Q: How does a nanobody cover a sheet where greasy side chains sit beside acidic ones and exposed backbone needs hydrogen bonds? That is the problem posed by this site on an archaeal Lrp/AsnC family transcriptional regulator.

Target: MVHAFILISVRSGIEKNVVSKIKDIHGVLAVHEIFGEWDIISEVDVDSITALDRFVSERLRIIEGVRMTSTLIVKK

Starting nanobody: QVQLQESGGGLVQPGGSLRLSCAASGDISSSDFLGWYRQSPGKQRELVATILSSGNPFHVYSVKGRFTISRENAKNAWYLQMNSLKPEDTGVYYCHALDDDGDESWGQGTQVTVSS

Folding the sequences together gives this model.
């Protein structure tokens, strides 16, 4: 299992919509709207580094209006 | 793995202020992620604020404009300034650190109670 935090930047005005789309995806432990340089933070548990990369590329970055992501991996 | 100790919790009236401190037993300058979480009665522990090694802070929307996280690497410490406190802010506050090797540490928690 890989535990990670993902910082997400989105187009202005769609933060709640993006949070809503993420929160029900398998492996998502928590998702919050934040303010500052980044707009959303998500905490996830997935099976592997490969699964984490697929989650970011196939589930997050395909959402309309997601601009950037940054991943912070927790060592267990 | 560093050991973390919170201080500064207590009982305050609505609208009051508290300053939480987290002291680490070792060097935190390489920590990618320093934060504060809270656990309200009957709920799961949730993120409140985090500050990156770059010095960039992030706060959850529910505390925007009221709480401010800061870090002081020279003292191996970081802080949560909590202003305009509300009853909903009541809970146990935990400090959290994640270093650049991915090692995670948690404090024991400090109680914050906002009640008239």
């Amino acid at each position: 299992m890989v535990h990670a935090f993902i910082l997400i930047s989105v187009r202005s005005g769609i933060e709640k919509n993006v949070v809503s789309k993420i929160k029900d995806i398998h492996g998502v432990l928590a998702v919050h709207e934040i303010f500052g340089e980044w707009d959303i933070i998500s905490e996830v548990d997935v099976d592997s580094i490969t699964a984490l990369d697929r989650f970011v590329s196939e589930r997050l970055r395909i959402i309309e209006g997601v601009r950037m992501t940054s991943t912070l991996i927790v060592k267990k | 793995q560093v050991q973390l100790q919170e201080s500064g919790g207590g009982l305050v009236q609505p609208g009051g202020s508290l300053r939480l401190s987290c002291a680490a037993s070792g060097d935190i300058s390489s920590s990618d992620f320093l934060g504060w979480y809270r656990q309200s009665p009957g709920k799961q522990r949730e993120l409140v604020a985090t500050i990156l090694s770059s010095g960039n802070p992030f706060h959850v929307y529910s505390v925007k404009g009221r709480f401010t996280i800061s870090r002081e690497n020279a003292k191996n410490a970081w802080y949560l300034q909590m202003n305009s406190l509300k009853p909903e802010d009541t809970g146990v506050y935990y400090c959290h650190a994640l270093d650049d090797d991915g090692d995670e540490s948690w404090g024991q928690g400090t109680q914050v109670t906002v009640s008239s």

A: It has to combine nonpolar packing with polar partners. The structures here are modeled, so every effect on binding is a prediction too. Numbering runs sequentially along each chain, without an antibody scheme, and every substitution is in the binder.

Q: The first trial changes D to Y at position 32 and F to Y at 33 in CDR1, plus F to I at 58 in CDR2. What happens?

A: D32 has no stable contact, F33 rests on target F5, I41 and L72, and F58 on target I34, E37 and W38. The variant is a poorer predicted binder. Its placement is uncertain, though disturbing both patches may be the cost.

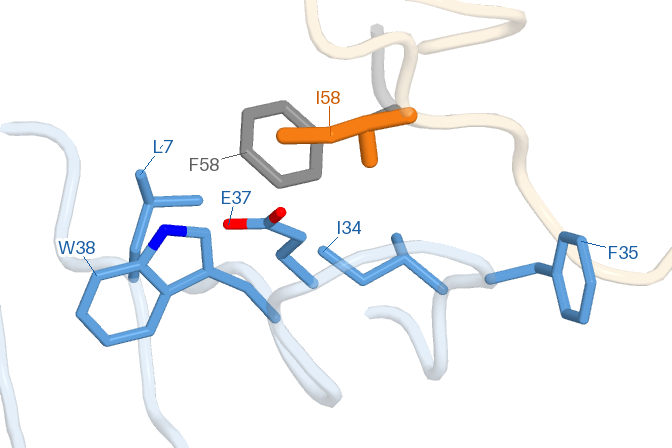
F to I at position 58, with the old side chain gray, the new one orange, and target residues including I34, E37 and W38 blue. The close-ups each come from a single predicted structure, whose polar contacts are dashed; a bond that most other predictions lack is treated as absent in the text.

Q: What about F to N at position 33 with F to I at 58?

A: Replacing the same two packing rings is expected to hurt. No reliable pose emerges, but polar asparagine plausibly suits the greasy patch badly.

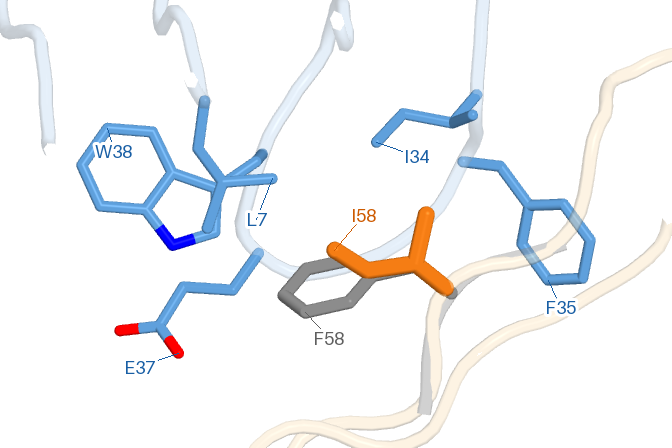
F to I at position 58, overlaid on the earlier pose near target I34 and W38.

Q: And L to S at position 52, P to S at 57 and F to Y at 58?

A: L52 grazes target L7 and P57 grazes target F35, beside the packed F58. This gives a poorer predicted binder, with no dependable pose. Added hydroxyls may make CDR2 too polar here.

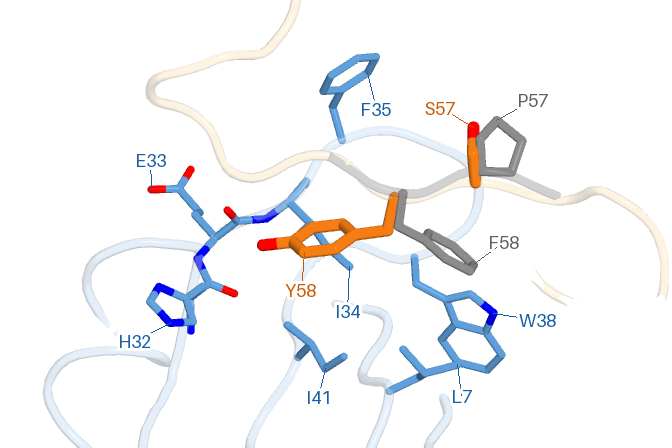
F to Y at position 58 and P to S at 57, overlaid on the earlier pose near target I34 and F35.

Q: In CDR3, how do L to D at position 98 and D to G at 103 fare?

A: L98 lies against target V74, and D103 forms a salt bridge with target K75. The pair is expected to hurt. The geometry is unresolved, but both interactions are probably lost.

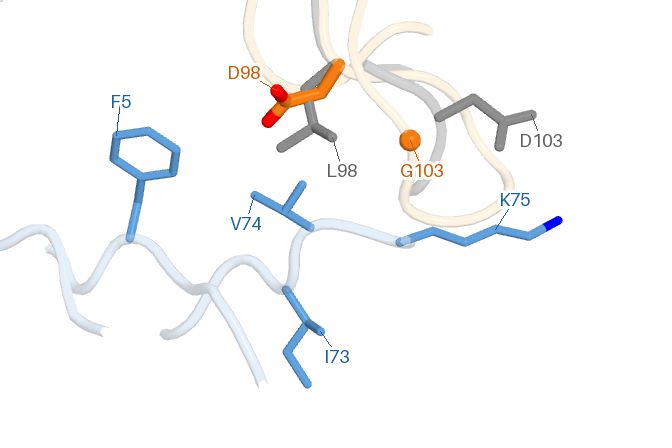
L to D at position 98 and D to G at 103, overlaid on the earlier pose near target V74 and K75.

Q: What of P to W at position 57, F to G at 58 and E to V at 104?

A: P57 skims target F35, F58 covers target I34, E37 and W38, and E104 meets target V74. Predicted binding is about unchanged, so the start remains the running best. Without a trustworthy pose, the tolerance for losing that ring goes unexplained.

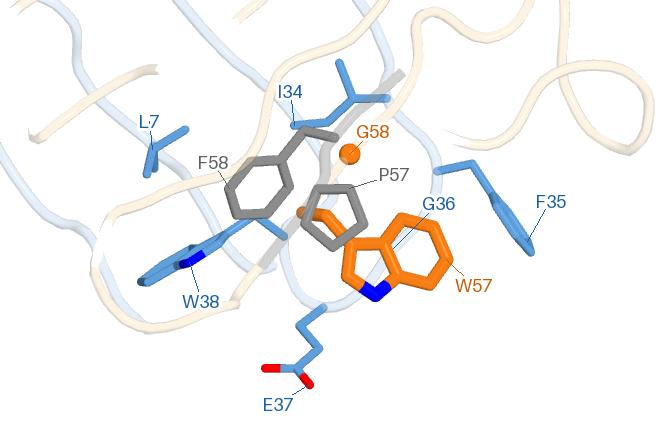
F to G at position 58 and P to W at 57, near target I34, F35 and W38.

Q: What does F to M at position 33 do alone?

A: F33 sits on target F5, I41 and L72. The variant is a far better predicted binder and becomes the running best. M33 keeps target F5 and L72, while binder F58 trades target E37 and W38 for I41. A flexible nonpolar chain probably fits the sheet more comfortably than a rigid ring.

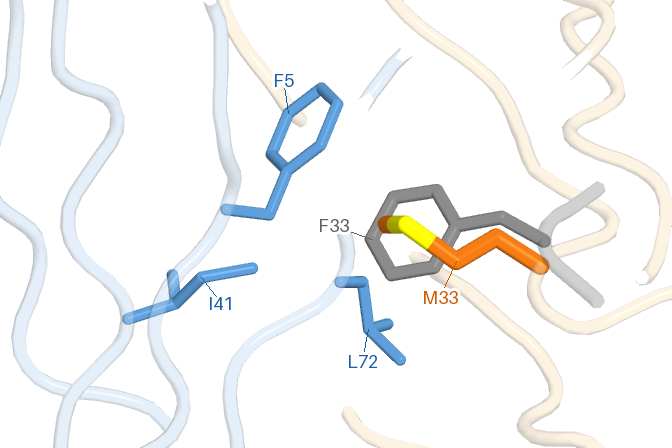
F to M at position 33, with target F5, I41 and L72.

Q: On that background, what about D to Q at position 32 and S to G at 53?

A: D32 now leans on target L72, while S53 has no lasting contact. Together the substitutions are expected to help, and both carry forward. Q32 only brushes L72, and G53 stays free of the target. Removing charge beside a leucine may contribute, but neither change is isolated.

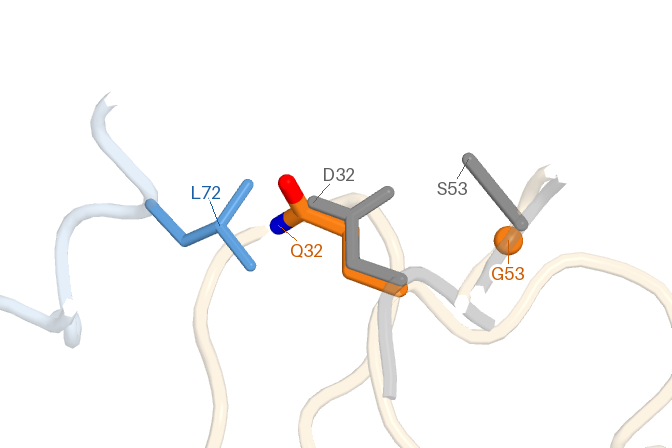
D to Q at position 32 and S to G at 53, with target L72.

Q: How about L to F at position 52, S to K at 54 and L to T at 98?

A: L52 packs against target L7, S54 grazes target E37, and L98 covers target V74. The result is a much poorer predicted binder that cannot be placed reliably. Losing two fitted leucines may outweigh any attraction between lysine and E37.

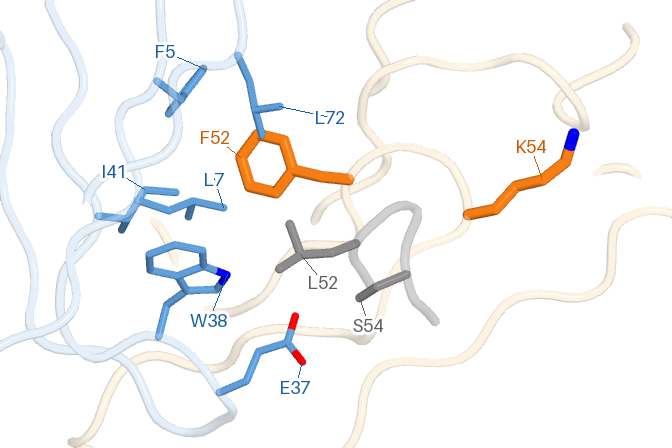
L to F at position 52 and S to K at 54, near target L7 and E37.

Q: And P to A at position 57 alone?

A: P57 lightly touches target F35, G36 and E37. Alanine is expected to hurt. It still skims F35 and G36 but misses E37, and may leave CDR2 less firmly shaped.

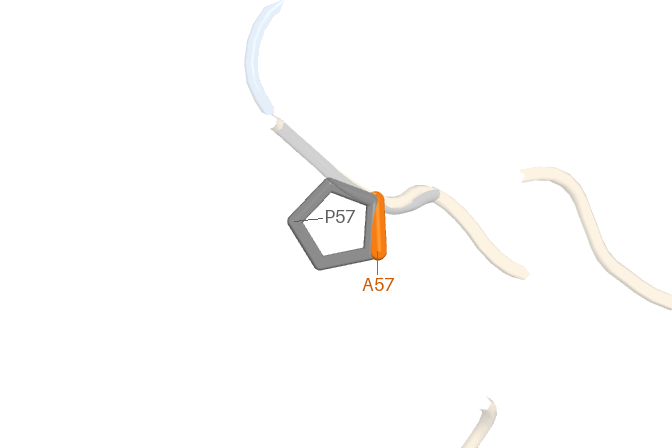
P to A at position 57, with no target residue near enough to draw.

Q: What follows from L to D at position 98, G to P at 102 and D to I at 103?

A: L98 meets target V74, G102 makes a backbone hydrogen bond with target K75, and D103 now only brushes K75. This set is expected to hurt greatly. The binder sits differently, with D98 grazing target H32 and neither P102 nor I103 holding a contact. Proline lacks a backbone NH and aspartate is a poor partner for valine, so either could dislodge CDR3.

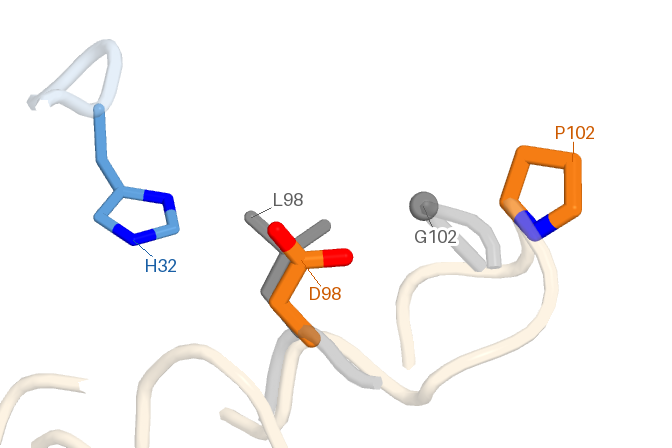
L to D at position 98 and G to P at 102 with target H32, the old binder overlaid on the new pose.

Q: What about D to S at position 100?

A: D100, in CDR3, has no steady partner on the target. Predicted binding stays about level, and the substitution is not kept. Serine finds no partner either, suggesting that this position lies outside the interface.

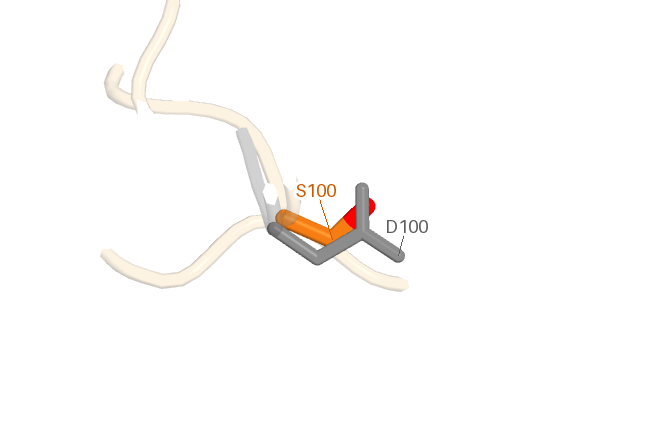
D to S at position 100, with no target residue in drawing range.

Q: And S to F at position 31, P to A at 57 and F to L at 58?

A: S31 makes no regular contact, P57 skims target F35 through E37, and F58 rests on target I34 and I41. This is a better predicted binder and the new running best. L58 packs against target I34, G36 and W38, and binder framework Y37 gains a hydrogen bond to target E43. F31 stays unengaged, while A57 grazes target F35 and G36. Since A57 alone is unfavorable, leucine's fit is a plausible cause, though F31 may contribute.

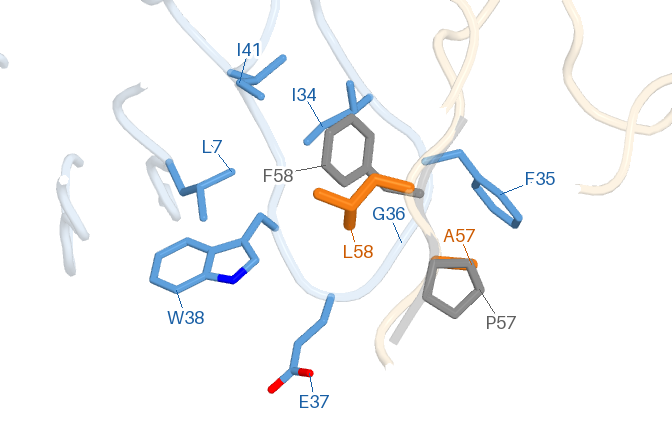
F to L at position 58 and P to A at 57, near target I34, G36 and W38.

Q: What happens with M to F at position 33, H to Y at 59 and H to V at 96?

A: M33 covers target F5 and L72, H59 bonds to the backbone of target F35, and H96 also leans on F5. A far poorer predicted binder results. Y59 preserves the backbone bond, but F33 holds only F5 and V96 loses contact. Thinner packing around F5 and L72 is the likely cost.

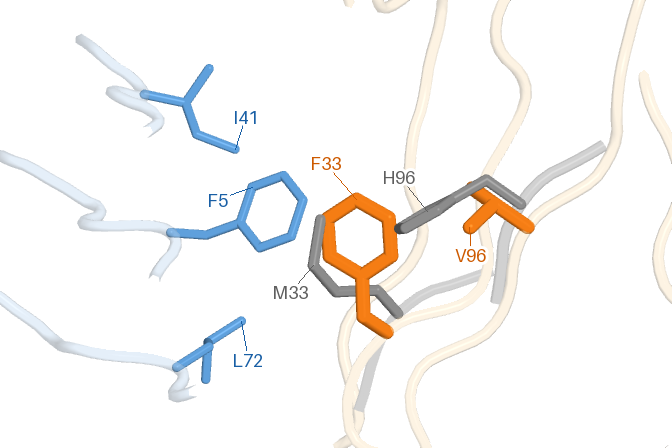
M to F at position 33 and H to V at 96, with target F5, I41 and L72.

Q: And M to Y at position 33 by itself?

A: M33 lies on target F5 and L72, and tyrosine is expected to hurt badly. It merely brushes target F5, I41 and L72, and the bond from binder Y37 to target E43 disappears. The bulky ring may hold the surfaces apart.

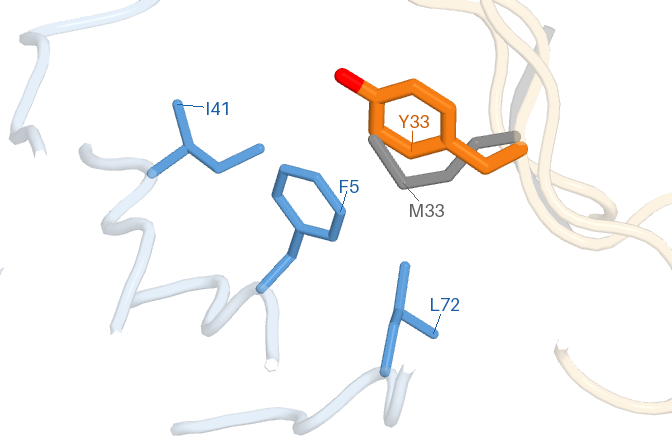
M to Y at position 33, beside target F5, I41 and L72.

Q: How do M to V at position 33, L to D at 58 and L to W at 98 fare?

A: M33 contacts target F5 and L72, L58 target I34, G36 and W38, and L98 target V74. The variant is a much poorer predicted binder, with no settled pose. Aspartate near acidic target E37 is one suspect, but all three packing sites change together.

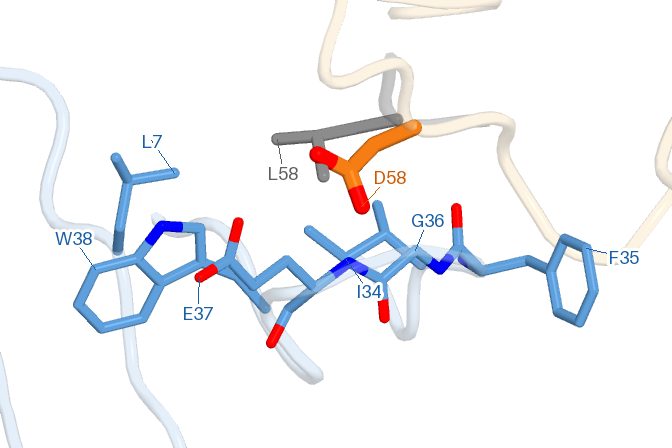
L to D at position 58, overlaid on the earlier pose near target I34, E37 and W38.

Q: What about N to T at position 56?

A: N56, in CDR2, hydrogen bonds to target E37 and lies against it. Little change in binding is expected, and asparagine stays. Threonine keeps both contacts, presumably because its hydroxyl can stand in for the amide.

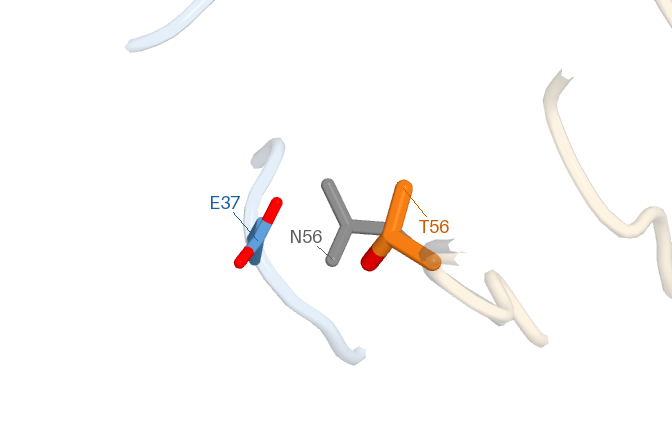
N to T at position 56, with target E37.

Q: And H to L at position 96?

A: H96, in CDR3, rests against target F5. Leucine makes a poorer predicted binder. It scarcely reaches F5, suggesting that a flat ring meets this aromatic side chain better than a branched one does.

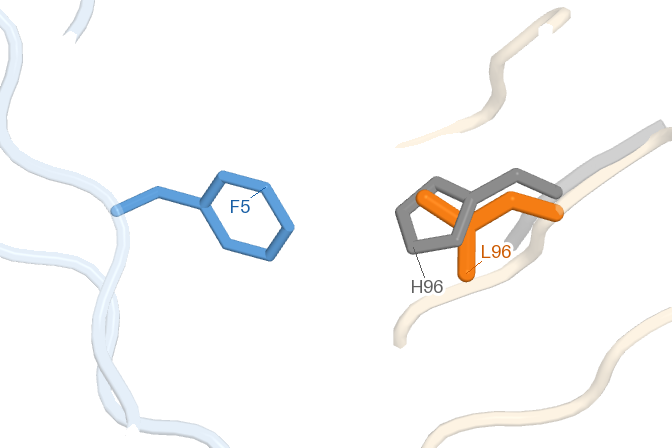
H to L at position 96, with target F5.

Q: What of Q to E at position 32, M to F at 33 and H to Y at 59?

A: Q32 grazes target L72, M33 covers target F5 and L72, and H59 pairs with the backbone of target F35. The combination is expected to hurt severely. E32 packs against L72, F33 adds target I41, Y59 keeps its bond and leans on F35, and binder S54 bonds to target E37. However, hydrogen bonds from binder Y37 to target E43 and binder Y61 to target E33 vanish. Those losses may outweigh the gains.

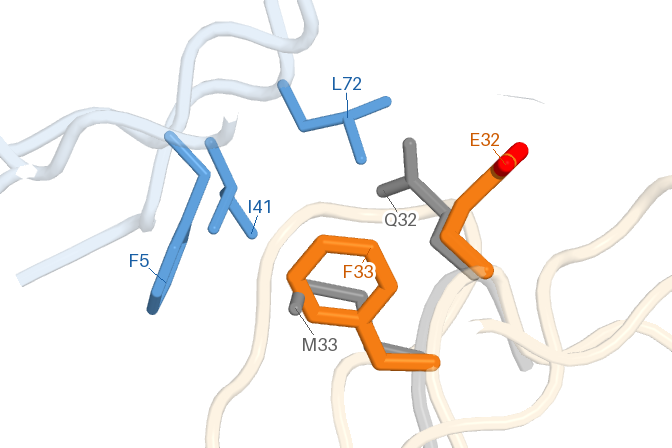
M to F at position 33 and Q to E at 32, with target F5, I41 and L72.

Q: Which design is best overall?

A: The design from the twelfth trial, carrying F31, Q32, M33, G53, A57 and L58, is a far better predicted binder than the start, with a confidently modeled interface.

Its sequence: QVQLQESGGGLVQPGGSLRLSCAASGDISSFQMLGWYRQSPGKQRELVATILGSGNALHVYSVKGRFTISRENAKNAWYLQMNSLKPEDTGVYYCHALDDDGDESWGQGTQVTVSS

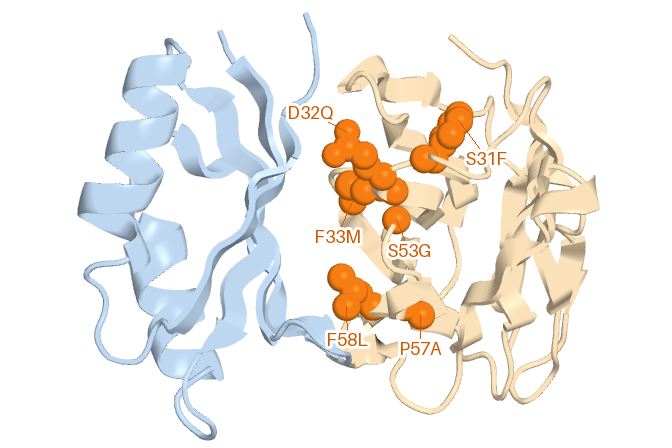
The whole final complex, target pale blue and binder pale orange, with side chains that differ from the start as orange spheres.

Q: What does this target want from a binder?

A: The predictions favor fitted nonpolar packing, most clearly from flexible methionine at position 33 against target F5 and L72, with histidine at 96 beside F5. Leucines at 52, 58 and 98 cover target L7, the I34 and W38 patch, and V74 respectively, though their evidence comes from combined substitutions.

Around that core, the favored design keeps backbone bonds from binder H59, Y61 and G102 to target F35, E33 and K75. It also offers hydrogen bond donors to the target's acids: binder Y37 for E43, and asparagine or threonine at 56 for E37. The predictions argue against aromatic rings at 33 and branched aliphatic chains at 96, and more tentatively against aspartate at 58 or 98 and proline at 102.